A phenylalanine on a helix of cilia- and flagella-associated protein 36, from Heterotrichida, lay at the centre of this site, between a hydrophobic patch and a largely acidic rim. The binder was an antibody Fv. Every structure and effect described here came from computational prediction, not measurement.

Target sequence: MSAMDKMERAMRKIEDFYFGDEDNTGEQMFNTFAKKYSNLFTADMKVTETENKIEHTLAYQEFQHLFESKLDDLVCSEGLTVEEFFKLLQSQSKDDEDCRVFIQVLLSVSDYSSFVEMMAAFCEQNQ

Starting Fv: VH: QVQLVQSGAEVKKPGSSVKVSCKTSGGTFNSKAINWVRQAPGQGPEWMGRVAPFWGFTNYAQKFQGRITITADKSTSTAYMELSSLTSEDTAIYYCARTERIGDDYVLAYWGQGTLVTVSS VL: QSVLTQPPSASGTPGQRVTISCSGSSSKIGKYSINWYQHLPGTAPKLLMSSNDKRPSGVPARFSGSKSGTSASLAISGLRSEDEADYYCASGQSYIFRAVFGGGTKLTVL

Predicted complex (target, then binder):
């Protein structure tokens, strides 16, 4: 099985877990995390209200570790190291719009502003 | 029963913007991507972009990059598509459609009724 | 970029079988499934076929689909006047990636 085939299967596994499997497993992972830290956020919280606060930074760092750890697990399950996967993905992104969009999506869903917005949305749905 | 209901038809002048709404009901809003597809007279459907409300990401067709903004309001279960710098070539019926997973495939399973946008002076 | 090509029109008489083709311009299309949509003007489009050959609930068994390589077909047997509509193939089995549509086929029932 080629390294390119492994990359494509890893991309599909990541997509399915985070965005589209039947059980919304990626959302459940986030919601389990969010229950642990929801006391630090409010339903209407804006990113600017969290700047330079250590508790929000620490919560975000734990989210990053959770996200990266799960990404690592999914990639390794297809027979690639994370380094191999990202090297392949980055090399293909120059000529493949799908690979470029995939990188952009991963970066956007894991950035700090997206994290704060997801936490605020969690607080709204859970009172 | 999932339903997507769009805002009404609009007549716009060249150079202006239009914002079309798509309200969903009868299911979860946050977990599914909302897509925008248009069909100009005599042409096939053209995918414009999507928003994933839970994760907050958007992606747009390159043709519309720089003039399109797609947003989601989770509190009202409503998605919006705004297209700026309109020309007569933007005259089309604009549809919202929700992505669903069916088996191992992603499809546009639920569609709004369409919103006619006419761009004329 | 990837293009899905359909004949602009097709026709048949009631009771007959009609086939609508859909062909992709790149090998990348061969890796994705093909979906079909039925569109009656003035109404919302409907998902007619997913995953090349799977009928959603409520779609009559006289509709069937197939795919080989970069080419796909929708077949309608026992043609009825109510089948007169526009039919679109689409490729987009990814949550993240763009959806690609064919130009559509207007089916006329004579």
């Amino acid at each position: 099985m080629s390294a390119m085939d492994k990359m494509e299967r890893a991309m599909r596994k990541i997509e399915d877990f985070y965005f589209g499997d039947e059980d919304n497993t990626g959302e459940q992972m986030f919601n389990t995390f969010a229950k642990k830290y929801s006391n630090l956020f409010t339903a209407d919280m804006k990113v600017t209200e969290t700047e330079n606060k250590i508790e929000h930074t620490l919560a975000y760092q734990e989210f990053q570790h959770l996200f990266e750890s799960k990404l690592d697990d999914l990639v390794c399950s297809e027979g690639l190291t994370v380094e191999e996967f990202f090297k392949l993905l980055q090399s293909q992104s120059k000529d493949d719009e799908d690979c470029r969009v995939f990188i952009q999506v991963l970066l956007s869903v894991s950035d700090y502003s997206s994290f704060v917005e997801m936490m605020a949305a969690f607080c709204e749905q859970n009172q | 029963q999932v339903q997507l209901v769009q805002s009404g038809a609009e007549v716009k002048k060249p150079g202006s913007s239009v914002k079309v709404s798509c309200k969903t009901s009868g299911g979860t809003f946050n977990s599914k991507a909302i897509n925008w597809v248009r069909q100009a007279p005599g042409q096939g459907p053209e995918w414009m972009g999507r928003v994933a409300p839970f994760w907050g990401f958007t992606n747009y067709a390159q043709k519309f990059q720089g003039r399109i903004t797609i947003t989601a309001d989770k509190s009202t279960s409503t998605a919006y598509m705004e297209l700026s710098s309109l020309t007569s070539e933007d005259t089309a019926i604009y549809y919202c459609a929700r992505t669903e997973r069916i088996g191992d495939d992603y499809v546009l399973a639920y569609w709004g009724q369409g919103t006619l946008v006419t761009v004329s002076s | 970029q990837s293009v899905l090509t359909q004949p602009p029109s097709a026709s048949g008489t009631p009771g007959q079988r009609v086939t609508i083709s859909c062909s992709g311009s790149s090998s990348k299309i061969g890796k994705y499934s093909i979906n079909w949509y039925q569109h009656l003007p003035g109404t919302a489009p409907k998902l007619l076929m997913s995953s090349n050959d799977k009928r959603p609930s409520g779609v009559p068994a006289r509709f069937s689909g197939s795919k080989s390589g970069t080419s796909a077909s929708l077949a309608i047997s026992g043609l009825r006047s109510e089948d007169e509509a526009d039919y679109y193939c689409a490729s987009g089995q990814s949550y993240i990636f763009r959806a690609v549509f064919g130009g559509g086929t207007k089916l006329t029932v004579l």

Numbering is sequential along each chain. Antibody residues are marked HC (heavy chain) or LC (light chain), and unmarked residues are the target's. At the start, CDR-H2 and CDR-L3 converged on that phenylalanine, F19. Each round mutated the template, the best design up to that point, and was compared with it.

## Round 1

HC A52F + HC P53V + LC P56L changed three residues with no steady hold on the target. The modelled interface was essentially unchanged, and the template stayed. HC F52 reached F19, but hydrogen bonds to E15 and E27 disappeared elsewhere, perhaps cancelling the gain.

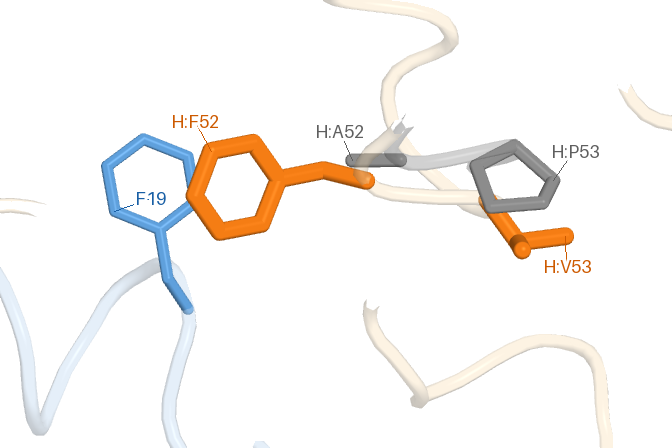
HC A52F and HC P53V near F19, with old side chains gray, new ones orange and target residues blue. These views use one predicted model apiece and draw its polar contacts as dashes; the text follows the consensus of the predictions, so the two can differ.

## Round 2

HC A52H + LC Y32R replaced the idle CDR-H2 alanine and a CDR-L1 tyrosine that hydrogen-bonded to D98. The modelled interface improved, and this became the template. HC H52 packed against F19, while LC R32 formed a salt bridge with D98. Added burial and a complementary charge were both plausible contributors, but their shares could not be separated.

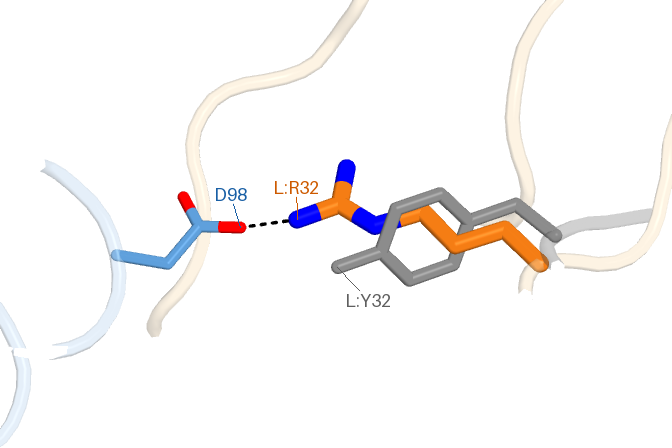
LC Y32R beside target D98.

## Round 3

Next came HC F54H + HC F57L + HC R101Y. HC F54 had rested on E27 and F30, and HC F57 on F19 and V105. HC R101 had paired with D16 and touched D21, close to the like charge of R12.

The modelled interface deteriorated, so the mutations were dropped. HC H54 and HC L57 kept the same partners, and HC Y101 exchanged the salt bridge for packing on E22. Smaller side chains may have covered the hydrophobic patch less well.

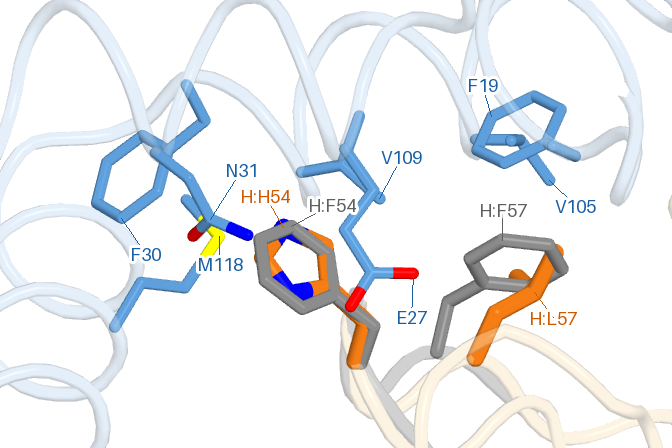
HC F54H and HC F57L among target residues including F19, E27, F30 and V105.

## Round 4

HC F54Q + HC T99Y + LC K28Y altered the ring on E27 and F30, a threonine grazing D21, and a lysine salt-bridged to D96 and D98. The result was a poorer modelled interface, and the template stood. HC Q54 lost F30, HC Y99 found no steady partner, and LC Y28 only brushed D98. Either the lost aromatic packing or the lost charge pairs could have been responsible.

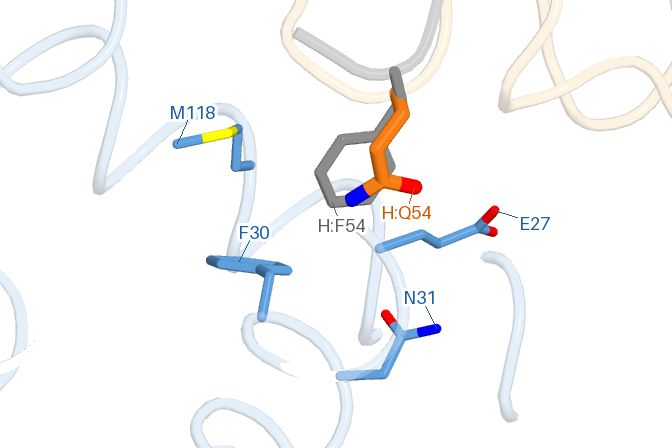
HC F54Q with target E27, F30, N31 and M118.

## Round 5

In HC N30H + HC F54Y + HC W55M, the asparagine had only skimmed E27 and Q125, and the phenylalanine lay on E27 and F30. The tryptophan had packed against Y18, F19, G26, E27, V109 and M118, and hydrogen-bonded to the Y18 backbone.

The modelled interface deteriorated sharply, and the design was set aside. HC H30 and HC Y54 gained hydrogen bonds to E27 and N31 respectively, but HC M55 retained only M118. A flexible methionine probably could not replace the broad indole and its NH donor.

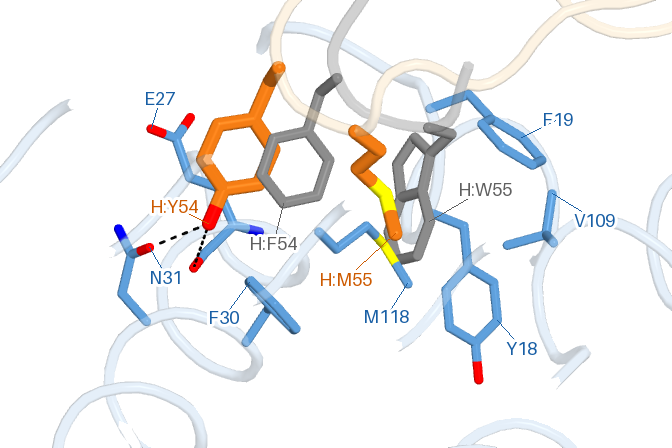
HC W55M and HC F54Y among target residues including Y18, F19, F30 and M118.

## Round 6

HC S31D + HC F57L + LC Y95F involved a serine at the fringe of F19, D21 and E27, and the ring on F19 and V105. LC Y95 had packed on F19 and G20, bonding to D21 and, through its backbone, to E15.

The template was kept, because the modelled interface worsened. HC L57 traded V105 for S108 and V109, LC F95 lost G20 and D21, and LC F97 left F102. HC D31 also put a carboxylate near E27, which may have been repulsive. No single cause stood out.

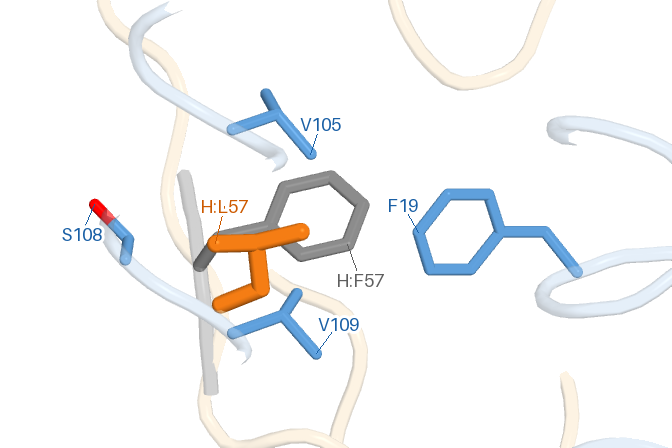
HC F57L with target F19, V105, S108 and V109.

## Round 7

HC K32R + LC I96V changed a lysine salt-bridged to D21 and an isoleucine nestled among E15, F19, V101, F102 and V105. The modelled interface held about level, leaving the template in place. HC R32 hydrogen-bonded to N24 instead. LC V96 lost F19 and V105 but kept its other neighbours and made a backbone bond to E15, so a smaller branched residue seemed tolerable.

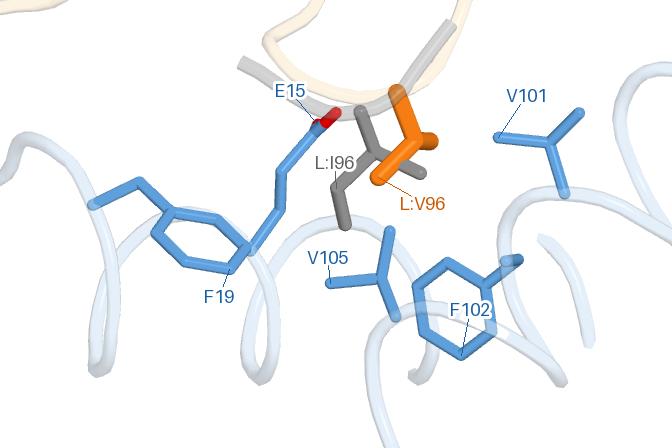
LC I96V with target E15, F19, V101, F102 and V105.

## Round 8

HC S31Y + LC K31S replaced the fringe serine and a lysine paired with E8. Little changed in the modelled interface, and neither was adopted. HC Y31 packed on N24 and E27, while LC S31 made no lasting contact. Either gain and loss balanced, or both peripheral positions mattered little.

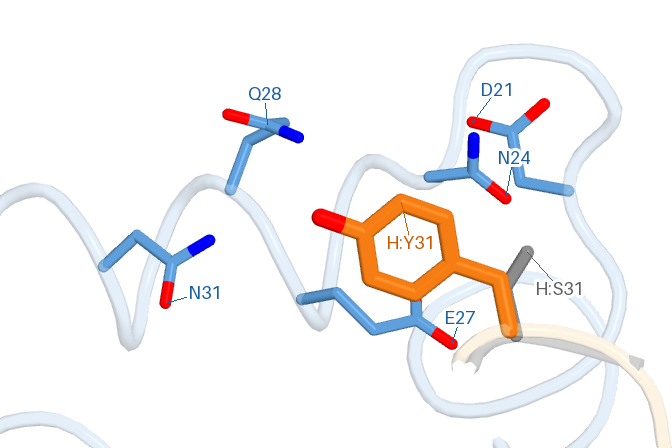
HC S31Y near target residues including D21, N24 and E27.

## Round 9

HC F57H + LC I96P changed two residues that both touched F19 and V105, the isoleucine also reaching E15, V101 and F102. A large deterioration of the modelled interface followed, and the pair was discarded. HC H57 still met F19 and V105 and added V109, but LC P96 held only F19, and neighbouring LC F97 left M11 and D98. Proline lacks a backbone NH and may have distorted CDR-L3, though a polar histidine on the hydrophobic patch could also have cost something.

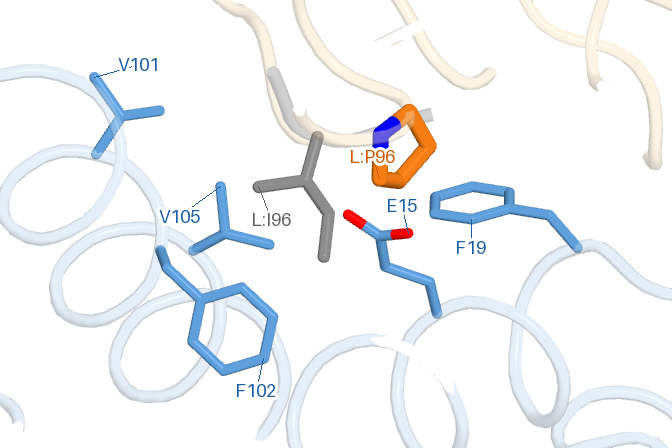
LC I96P with target E15, F19, V101, F102 and V105.

## Round 10

HC R101K + LC Y95P revisited the arginine by R12, D16 and D21, and the tyrosine contacting E15, F19, G20 and D21. With the modelled interface much the same, the template remained. HC K101 kept the D16 salt bridge, packed on E22 and made a backbone bond to D21. LC P95 retained only F19, and HC H52 lost it. Relief from repulsion by R12 may have offset those losses.

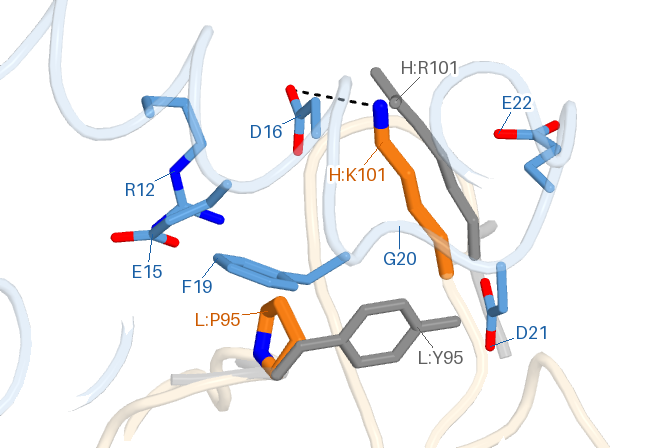
HC R101K and LC Y95P among target residues including R12, D16, F19 and D21.

## Round 11

HC N30E + HC W55L exchanged the asparagine near E27 and Q125, and the tryptophan spanning Y18, F19, G26, E27, V109 and M118. The modelled interface became far worse, so nothing was carried forward. HC E30 had no steady contact, and HC L55, like methionine earlier, touched only M118. Hydrophobicity alone apparently did not suffice there.

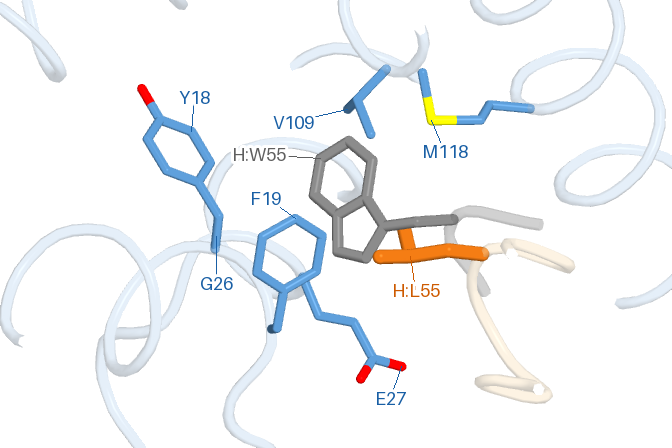
HC W55L among target residues including Y18, F19, V109 and M118.

## Round 12

HC P53V + HC R101Y + LC Y95V combined the non-contacting proline, the arginine paired with D16 near R12, and the tyrosine on E15, F19, G20 and D21. This gave an improved modelled interface and a new template.

HC V53 still made no steady contact. HC Y101 packed on E22 and made a backbone bond to D21, while LC V95 packed on E15 and F19 and kept the backbone bond to E15. Removing a positive charge near R12 may have helped, but no mutation was isolated, and HC R101Y had also been part of the setback in round 3.

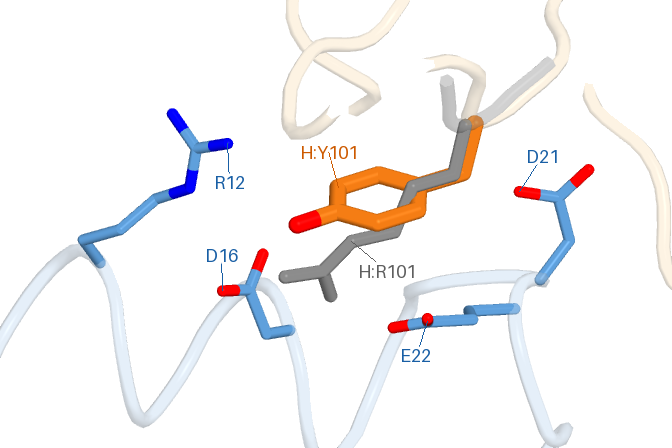
HC R101Y with target R12, D16, D21 and E22.

## Round 13

HC H52F + HC Y101K replaced a histidine that now both packed on F19 and hydrogen-bonded to its backbone, and the tyrosine on D21 and E22. The modelled interface deteriorated, and the template was retained. HC F52 kept the packing but could not make the hydrogen bond. HC K101 regained D16 at the expense of D21 and E22. That salt bridge seemingly did not repay the combined losses.

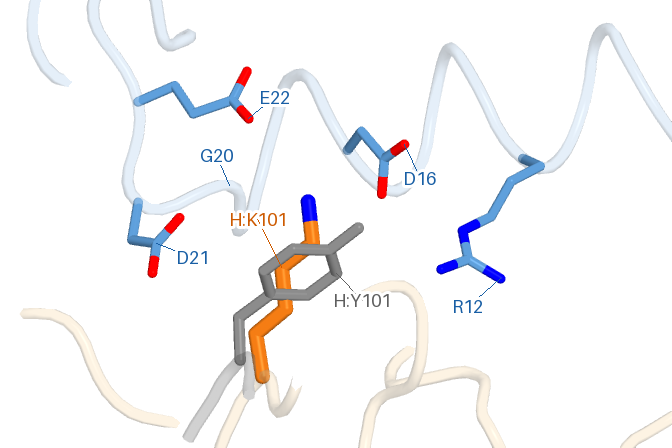
HC Y101K among target residues including R12, D16, D21 and E22.

## Round 14

HC W55V + HC Y101K changed the tryptophan on Y18, F19, G26, V109 and M118, and the same tyrosine on D21 and E22. Here the modelled interface deteriorated greatly, and both were rejected. HC V55 reached only F19 and V109, HC F57 slipped off those two residues, and HC K101 again paired with D16. Since the lysine had accompanied a milder decline in round 13, the missing indole was the likelier main cause.

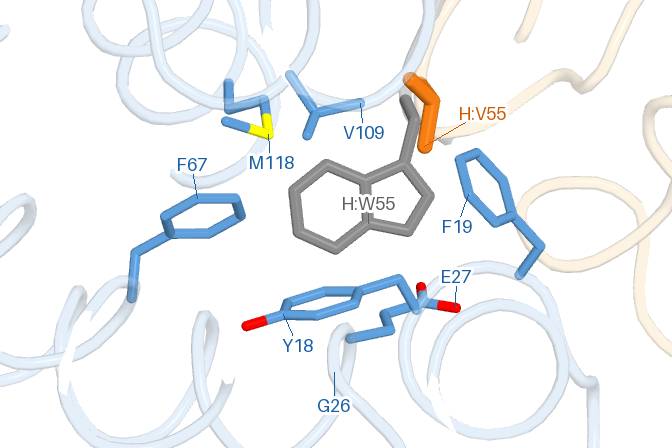
HC W55V among target residues including Y18, F19, V109 and M118.

## What the target wants

The best design was the template from round 12, carrying HC A52H + HC P53V + HC R101Y + LC Y32R + LC Y95V. Its interface was confidently predicted and improved on the starting model.

Final Fv: VH: QVQLVQSGAEVKKPGSSVKVSCKTSGGTFNSKAINWVRQAPGQGPEWMGRVHVFWGFTNYAQKFQGRITITADKSTSTAYMELSSLTSEDTAIYYCARTEYIGDDYVLAYWGQGTLVTVSS VL: QSVLTQPPSASGTPGQRVTISCSGSSSKIGKRSINWYQHLPGTAPKLLMSSNDKRPSGVPARFSGSKSGTSASLAISGLRSEDEADYYCASGQSVIFRAVFGGGTKLTVL

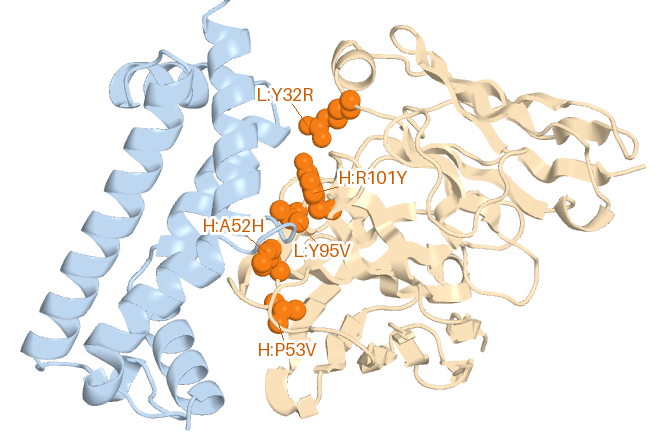
The whole final complex, with the target pale blue, the binder pale orange and side chains that differ from the start as orange spheres.

The predictions favored enclosing F19 and its hydrophobic neighbours. The clearest preference was for tryptophan at HC 55, giving broad packing and a hydrogen bond to the Y18 backbone: every design with methionine, leucine or valine there fared far worse. Phenylalanines at HC 54 and HC 57 also looked worth keeping, though they were only replaced alongside other mutations. Histidine at HC 52 offered both packing and a backbone bond at F19. In CDR-L3, the models favored a branched aliphatic residue at LC 96 and argued against proline there, while LC 95 was more permissive and LC F97 covered M11 and F102.

Around the rim, the favored design set LC K28 and LC R32 against the D96 and D98 acidic patch, and a neutral tyrosine at HC 101, where R12 interrupts the negative surface. Acids added near E27 appeared only in poorer models, and new hydrogen bonds at the edge did not make up for lost packing in the centre.